The starting design is an antibody Fv set against a largely helical face of a DUF465 domain-containing protein from Pseudomonadota.

Target: MVESDDEITQALLASSEDFKRLYQKHRGLKDHVHQANTGALPLDDISLENLKKQKLLLKDRMATMIKTYRDRKLAIRG

Starting Fv: VH: QVQLQQSGAELMKPGASVKISCKSTGYTFTDYWMEWIKQRPGHGLEWIGEIDPGNGNANYNEKFKGKATFTADTSSNTAYMQLSSLTFEDSAVYYCARGLGRYGGDPLAYWGQGTSVTVSS VL: DIVMTQSPSSLSASLGGRVTITCKASQDLLGLLGWYQHRPGKGPRLLIHYTSNLHPGIPSRFSGGGSGRDYSFNISNLEPEDIATYYCLQEFLRSTFGGGTKLEIK

Backbone model:
Amino acid sequence: MVESDDEITQALLASSEDFKRLYQKHRGLKDHVHQANTGALPLDDISLENLKKQKLLLKDRMATMIKTYRDRKLAIRG
Amino acid sequence: QVQLQQSGAELMKPGASVKISCKSTGYTFTDYWMEWIKQRPGHGLEWIGEIDPGNGNANYNEKFKGKATFTADTSSNTAYMQLSSLTFEDSAVYYCARGLGRYGGDPLAYWGQGTSVTVSS
Amino acid sequence: DIVMTQSPSSLSASLGGRVTITCKASQDLLGLLGWYQHRPGKGPRLLIHYTSNLHPGIPSRFSGGGSGRDYSFNISNLEPEDIATYYCLQEFLRSTFGGGTKLEIK
């Protein structure tokens, strides 16, 4: 049986500096979007939509890394 | 009113070590990563790396591993960068900077005034 | 490491004019790129974050755009205080500055 996405996420956070940085950056953009929605970070609508786009692109990149990790683990024989 | 106050200029000999400080005021020191940047005349800006003052974890540009070491003192709200085995290539202005948000690698919204290091024989 | 190629390395323009500076990355940045100003005798200043978002307090005559590996930065209606060196910074992985563009105004 393959690991869950959550288990792979924890493994990548422990073993990949690149994944850890992407994870932190995604959390940071999520926080910026929240602050914009509450008014703590004043952004116009175009700037806010750009942040949401960047957040989605990061999420998609991390999903690709999780898939690559899973595929590599399934290919390992010895 | 976020402020980053750096230590004064340093004149050093090759082979020595130097330690640059960056004192933070106007925000919670342990909530934000501190970034370090090198500016050599004629060579532009280079990112050296970053430290999380809350736990001491640091990320370094590969070019500066073994050259730069980051520490943080939460009792004085001061971040430090030590440069070891100084050479003429280490002559530069060094900046500390803090990101816009709480996580590392964020846009660098706040900058110290810079610390000049001159290495000469 | 991500290589940032910034051009031109220097340029000269007239007051009231317009300039364009570009940065090309060795890989997709997912829009995680900022533009910084470094005026003589002052510390660096953030102008634009996440490709096109104007930092609070920065005049709207500064703008940025692009995607993927190709990014641009514009200054319109040039003023004397715009004499500076400008840098892109990729903030995707282990941050890398472009080589800088020294702007002079005639």
């Amino acid at each position: 049986m393959v690991e869950s996405d959550d288990e792979i996420t924890q493994a990548l956070l422990a073993s990949s500096e690149d994944f850890k940085r992407l994870y932190q950056k995604h959390r940071g953009l999520k926080d910026h979007v929240h602050q914009a929605n509450t008014g703590a970070l004043p952004l116009d609508d175009i700037s806010l939509e750009n942040l949401k786009k960047q957040k989605l692109l990061l999420k998609d990149r991390m999903a690709t890394m999780i898939k690559t990790y899973r595929d590599r683990k399934l290919a390992i024989r010895g | 009113q976020v402020q980053l106050q750096q230590s004064g200029a340093e004149l050093m000999k090759p082979g020595a070590s130097v330690k640059i400080s960056c004192k933070s005021t106007g925000y919670t020191f342990t909530d934000y990563w501190m970034e370090w940047i090198k500016q050599r005349p004629g060579h532009g800006l280079e990112w050296i790396g970053e430290i999380d003052p809350g736990n001491g974890n640091a990320n370094y540009n590969e070019k500066f591993k073994g050259k730069a070491t980051f520490t943080a003192d939460t009792s004085s709200n001061t971040a430090y960068m030590q440069l070891s085995s100084l050479t003429f290539e280490d002559s530069a202005v060094y900046y500390c900077a803090r990101g816009l948000g709480r996580y590392g690698g964020d846009p660098l919204a706040y900058w110290g005034q810079g610390t000049s290091v001159t290495v000469s024989s | 490491d991500i290589v940032m190629t910034q051009s031109p390395s220097s340029l000269s323009a007239s007051l009231g004019g317009r300039v364009t500076i570009t940065c090309k990355a060795s890989q997709d940045l997912l829009g995680l790129l900022g533009w910084y100003q470094h005026r003589p005798g002052k510390g660096p200043r953030l102008l634009i974050h996440y490709t096109s978002n104007l930092h609070p307090g920065i005049p709207s005559r500064f703008s940025g755009g692009g995607s993927g590996r190709d990014y641009s930065f514009n200054i319109s209606n040039l003023e004397p205080e715009d004499i500076a060196t400008y840098y892109c910074l990729q903030e995707f992985l282990r941050s890398t500055f472009g080589g800088g563009t020294k702007l002079e105004i005639k």

Each chain is numbered sequentially. Binder residues are marked heavy or light, and unmarked residues belong to the target. All structures and binding changes here come from computer prediction, with nothing measured in the lab.

The third heavy-chain loop lies along Gln24 to His32, with heavy Tyr103 against Gln24, Arg27 and Gly28, and heavy Asp106 hydrogen-bonded to His32. Light Leu30, light Leu32, light Tyr50 and light Phe92 cover a leucine-rich surface, while light Asn53 hydrogen-bonds to Ser47 and Asn50. Each round mutates the incumbent, the best design so far.

## Round 1

Relative to the starting design, heavy Asn59Asp with light Leu32Val seems to leave predicted complex formation unaffected. Heavy Asp59 only grazes Arg21, as the asparagine did. The pose shifts, and the shorter light Val32 meets Gln54 instead of Lys25 and Leu58. Neither mutation is kept.

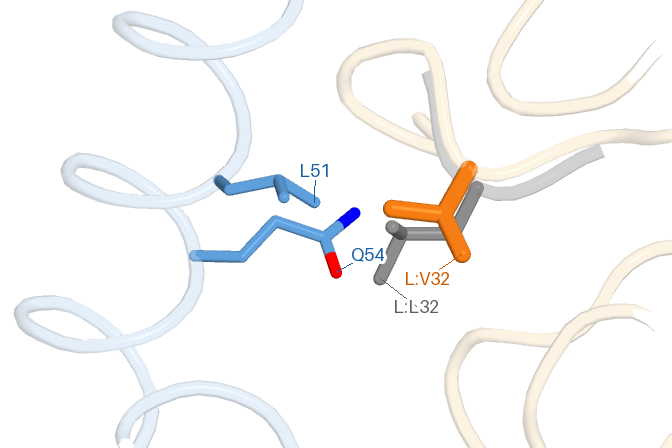
Light Leu32Val near Leu51 and Gln54, with the old binder overlaid on the new pose; close-ups show old side chains gray, new ones orange and target residues blue. Only one of the repeated predictions is pictured each time, with dashes for its possible hydrogen bonds; the discussion ignores those that don't recur across predictions.

## Round 2

The light Gly31Leu variant is predicted to perform worse than the incumbent and is dropped. The glycine only brushes Gln54, and the variant cannot be placed reliably. The loop may need glycine's small size or backbone freedom.

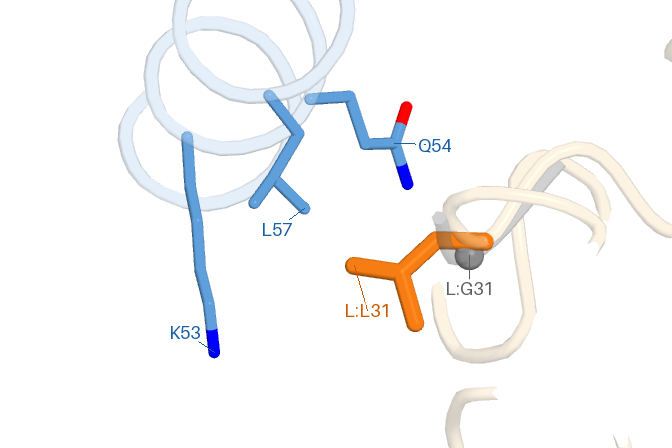
Light Gly31Leu with Lys53, Gln54 and Leu57.

## Round 3

With heavy Tyr103Trp and light Glu91Phe, the modelled Fv seems to bind more strongly, and both are carried forward. The tryptophan still covers Gln24, Arg27 and Gly28, though the hydrogen bond to Arg27 goes. Light residue 91 bonds to Lys25 through its backbone either way. A broader ring may suit the flat patch at Gly28, but neither mutation is tested alone.

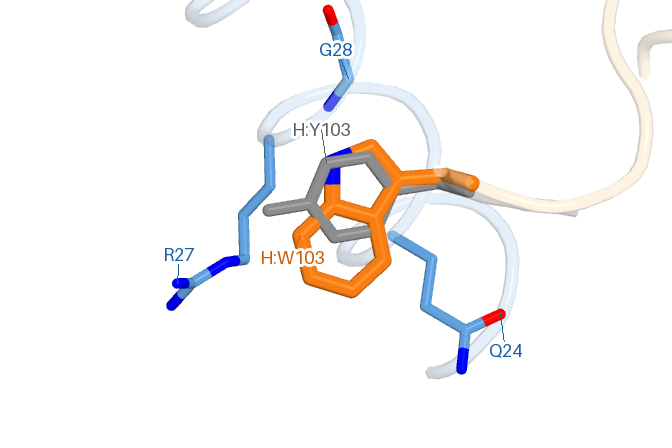
Heavy Tyr103Trp with Gln24, Arg27 and Gly28.

## Round 4

Following heavy Gly101Ala, the complex shows impaired predicted binding, so the incumbent stands. The glycine makes only glancing contact with His32, and the variant's placement is uncertain, leaving the loss unexplained.

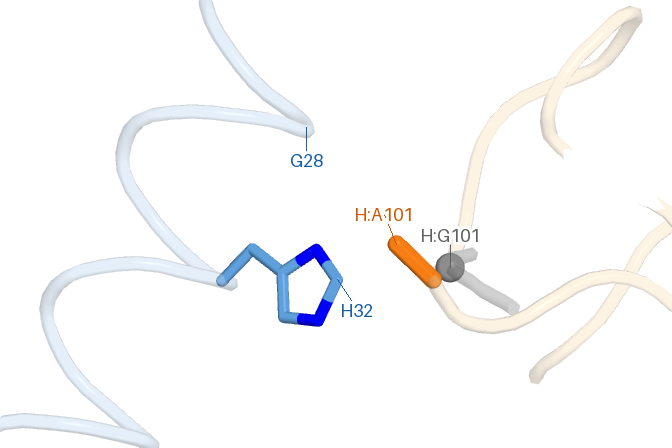
Heavy Gly101Ala with Gly28 and His32.

## Round 5

With light Tyr50Leu and light Leu93Tyr, predicted engagement fades sharply, and both are discarded. Light Tyr50 had rested against Leu29, Leu51 and Gln54, and light Leu93 against Arg21. No dependable pose emerges. Losing the broad ring is a plausible cause, though the added bulk at light 93 could also be responsible.

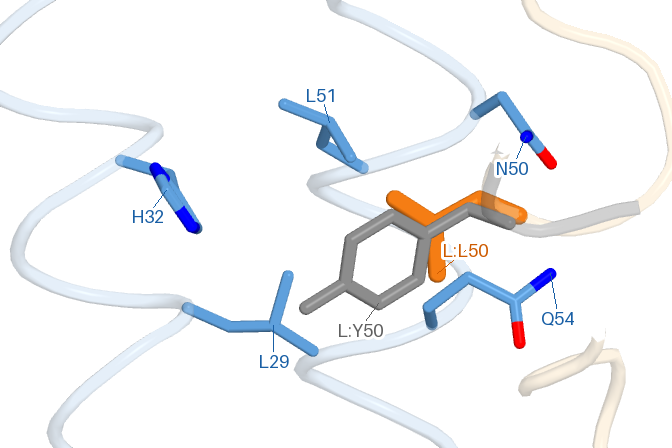
Light Tyr50Leu overlaid on the earlier pose, with Leu29, His32, Asn50, Leu51 and Gln54.

## Round 6

For light Leu30Ala with light Tyr50His, the model indicates essentially unaltered binding, and the incumbent stays. Light Ala30 gives up Arg61, and light His50 retains only Leu51 among the tyrosine's partners. Beside round 5, this suggests that a flat ring at light 50 matters more than tyrosine itself.

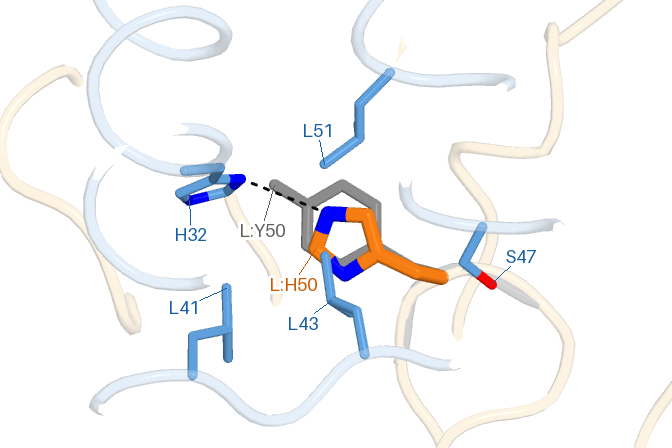
Light Tyr50His with His32, Leu41, Leu43, Ser47 and Leu51, the old binder overlaid on the new pose.

## Round 7

Relative to the incumbent, light Phe92Leu is predicted to favor complex formation, and it is adopted. The leucine keeps the contact with Leu22, while light Leu32 gains Gln54 and Leu58, and light Arg94 reaches Arg21. A smaller hydrophobic side chain probably lets the neighboring loops settle closer.

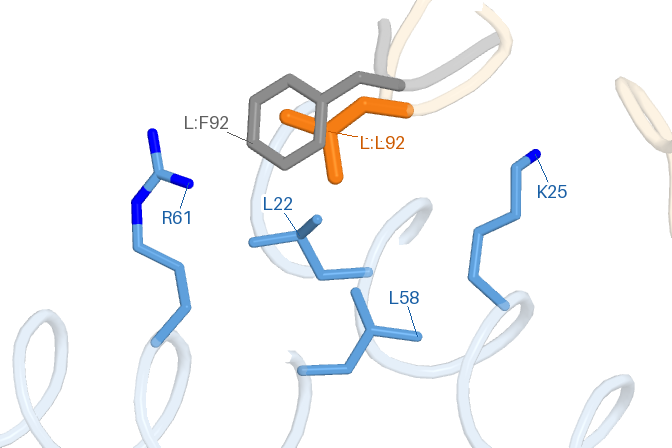
Light Phe92Leu with Leu22, Lys25, Leu58 and Arg61.

## Round 8

The variant with heavy Gly105Phe and heavy Pro107Leu performs far worse in the prediction and is set aside. The phenylalanine reaches Arg21 and bonds through its backbone to Lys25, but the salt bridge from heavy Glu50 to Arg21 disappears. Heavy 107 has no stable target contact in either form, so any effect there presumably comes through loop shape, which proline constrains.

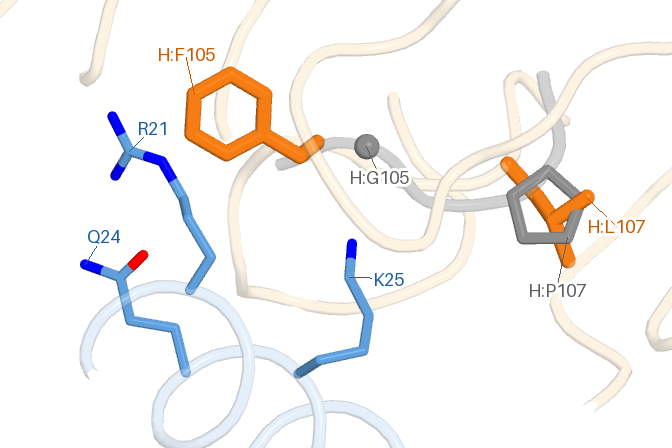
Heavy Gly105Phe and heavy Pro107Leu with Arg21, Gln24 and Lys25.

## Round 9

The variant with light Gly31Tyr and light Phe91Gln is expected to bind much less strongly and is rejected. Its pose is too uncertain to show what becomes of the backbone bond from light 91 to Lys25. The result fits round 2 in suggesting that light 31 resists bulk, although losing the phenylalanine may contribute.

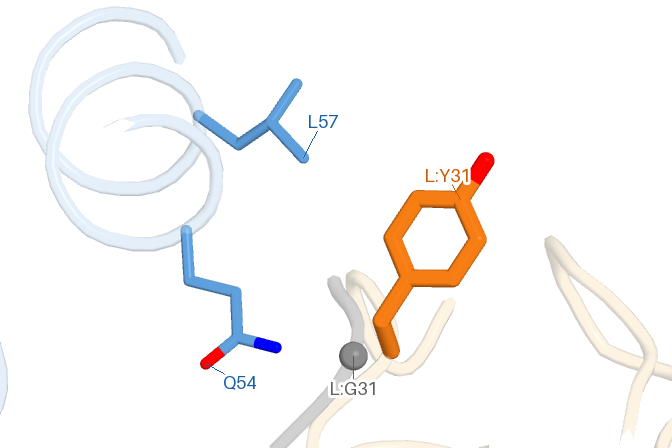
Light Gly31Tyr with Gln54 and Leu57.

## Round 10

Following heavy Asn59Ile and light Leu92Lys, modelled binding is impaired, and neither is retained. Heavy Ile59 stays at the fringe near Arg21. Light Lys92 abandons Leu22 and brings a positive charge near Arg61. Exchanging hydrophobic contact for repulsion is the likelier cause.

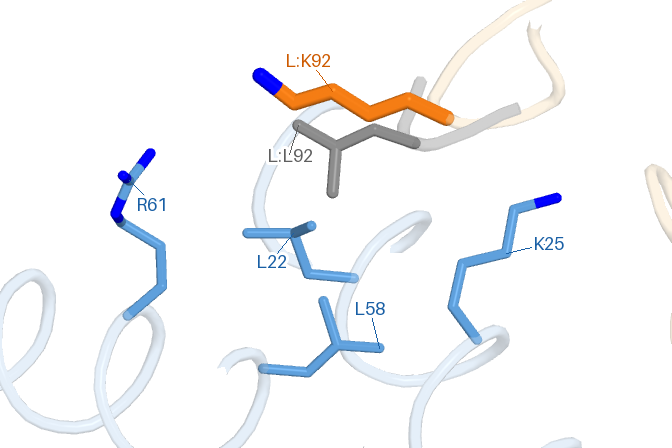
Light Leu92Lys with Leu22, Lys25, Leu58 and Arg61.

## Round 11

With heavy Gly101Val and light Leu93Gly, predicted engagement remains about steady, so the incumbent holds. The valine trades a backbone bond to His32 for packing against Gly28 and His32, and heavy Arg102 gains a salt bridge to Asp31. Meanwhile light 93 loses Asp18 and light Leu92 loses Leu22, so gains and losses may cancel. Since valine is accommodated, simple crowding is unlikely to explain round 4.

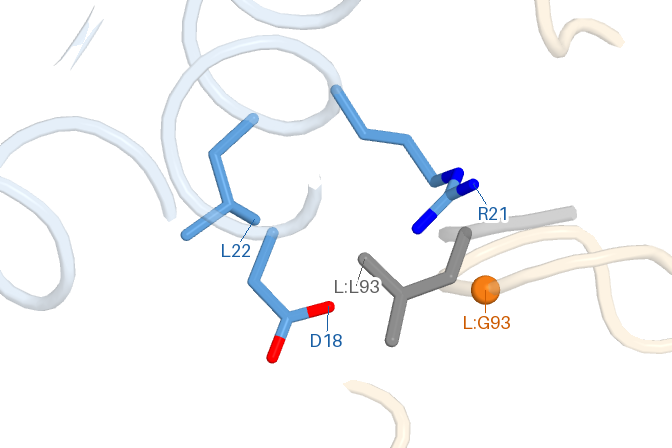
Light Leu93Gly with Asp18, Arg21 and Leu22.

## Round 12

For heavy Asn59Arg with light Thr51Val, the model indicates impaired binding, and the pair is dropped. The arginine hydrogen-bonds to Gln24 but also lies against Arg21, where like charges may outweigh that gain. Light 51 makes no lasting target contact, though an indirect effect remains possible.

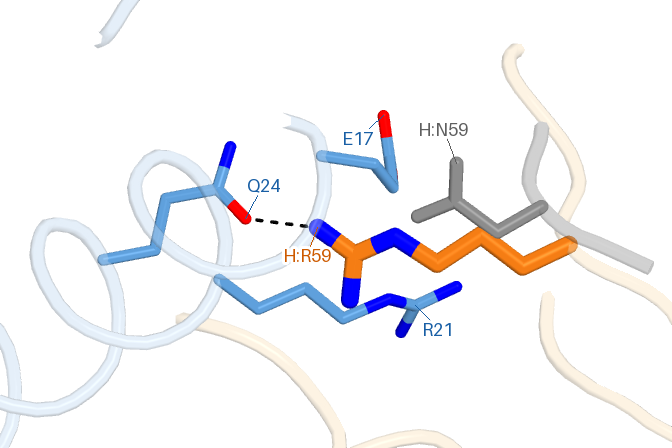
Heavy Asn59Arg with Glu17, Arg21 and Gln24.

## Round 13

Relative to the incumbent, heavy Gly104Asp with light Asn53Tyr is predicted to strongly disfavor complex formation, and both are left behind. The aspartate forms a salt bridge with Arg21. The tyrosine lies against Leu43 and Ser47 but forfeits the asparagine's hydrogen bonds to Ser47 and Asn50. Those bonds may matter more than the new charge pair, though the mutations are not separated.

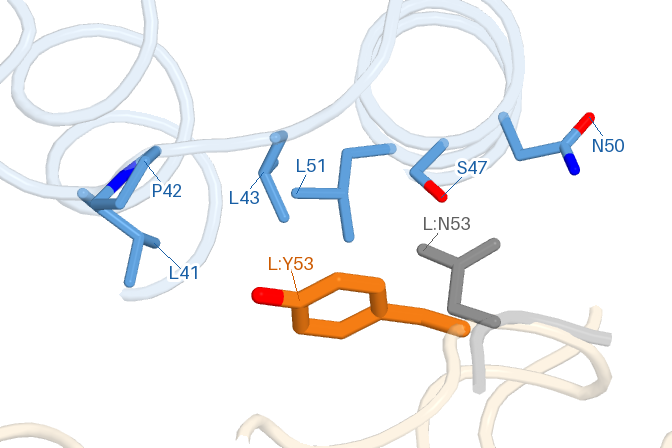
Light Asn53Tyr with Leu41, Pro42, Leu43, Ser47, Asn50 and Leu51.

## Round 14

The variant with heavy Gly105Phe and light Leu32Asn is predicted to perform better and becomes the incumbent. The phenylalanine spreads across Arg21, Gln24 and Lys25, whose long side chains offer a ring plenty of surface. Light Asn32 hydrogen-bonds to Lys25 and Gln54, which the leucine only touched. The pose shifts: heavy Glu50 loses its salt bridge to Arg21 and joins heavy Trp33 and heavy Asn59 around Gln24.

The same phenylalanine appeared in round 8. Either heavy Pro107Leu caused that setback, or the ring helps only alongside light Asn32.

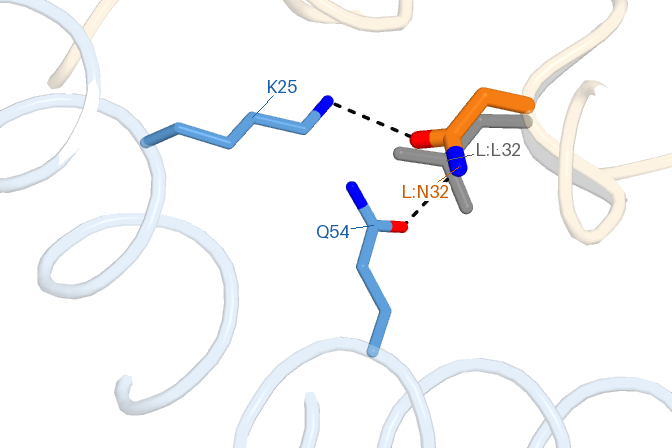
Light Leu32Asn with Lys25 and Gln54, the old binder overlaid on the new pose.

## Round 15

The heavy Gly104Ile variant is expected to bind about as strongly as the incumbent and is not adopted. The isoleucine rests against Gln24, but that residue loses its hydrogen bonds from heavy Glu50, heavy Asn59 and the heavy Trp103 backbone. The exchange appears roughly even.

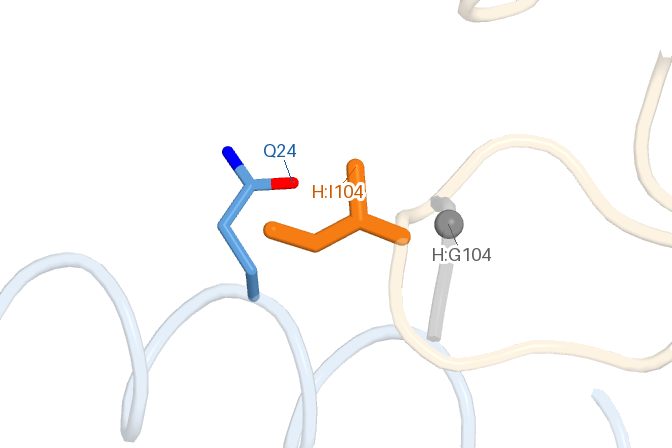
Heavy Gly104Ile with Gln24.

## Round 16

Following heavy Gly104Ile and light Asn53Ile together, predicted binding is impaired, and the incumbent remains. The pose shifts, taking heavy Ile104 to Lys25 and Leu29. Light Ile53 touches Asn50 but cannot reproduce the asparagine's hydrogen bonds to Ser47 and the Asp44 backbone. Since heavy Gly104Ile alone was neutral, the light-chain mutation is the probable cause.

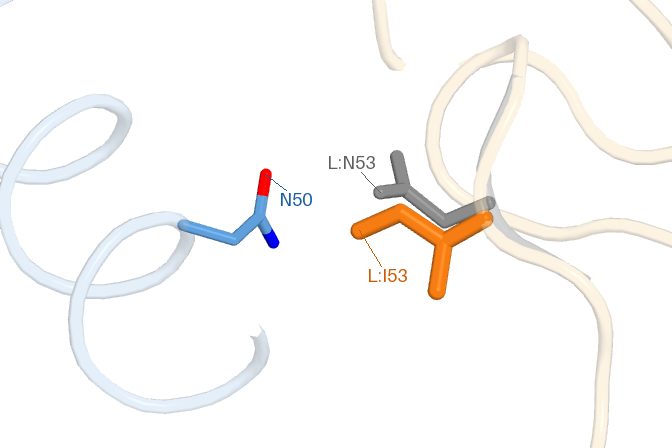
Light Asn53Ile with Asn50, the old binder overlaid on the new pose.

## What the target asks of a binder

The best design comes from round 14 and carries heavy Tyr103Trp, heavy Gly105Phe, light Leu32Asn, light Glu91Phe and light Phe92Leu. Its predicted binding is far better than that of the start, with moderate confidence in the modelled interface.

Final Fv: VH: QVQLQQSGAELMKPGASVKISCKSTGYTFTDYWMEWIKQRPGHGLEWIGEIDPGNGNANYNEKFKGKATFTADTSSNTAYMQLSSLTFEDSAVYYCARGLGRWGFDPLAYWGQGTSVTVSS VL: DIVMTQSPSSLSASLGGRVTITCKASQDLLGNLGWYQHRPGKGPRLLIHYTSNLHPGIPSRFSGGGSGRDYSFNISNLEPEDIATYYCLQFLLRSTFGGGTKLEIK

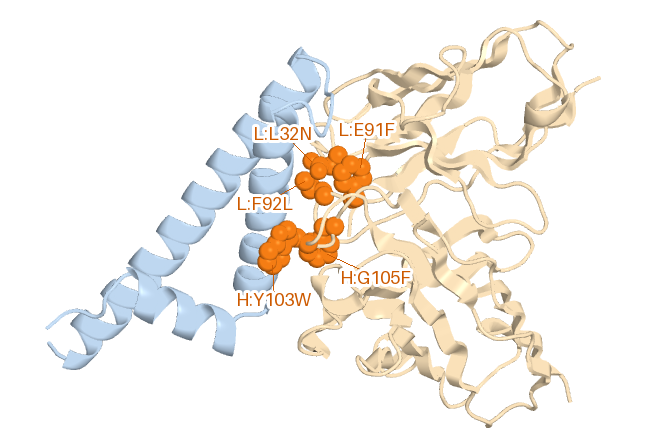
The final complex, with the target pale blue, the binder pale orange and side chains that differ from the start as orange spheres.

The predictions favor large rings at heavy 103 and heavy 105, covering the helix from Arg21 to Gly28, although each arrived with a partner mutation. They favor hydrogen bonds around Gln24 and Lys25, with light Asn32 linking Lys25 to Gln54 and the backbones of light 91 and 92 also holding Lys25. Leucine is preferred to phenylalanine at light 92. Toward Leu43, Ser47 and Leu51, a flat ring at light 50 and a small hydrogen-bonding side chain at light 53 appear best suited.

The predictions argue against bulk at light 31 and hydrophobic replacements for light Asn53. More tentatively, they discourage replacing heavy Pro107 or adding positive charge near Arg21 and Arg61.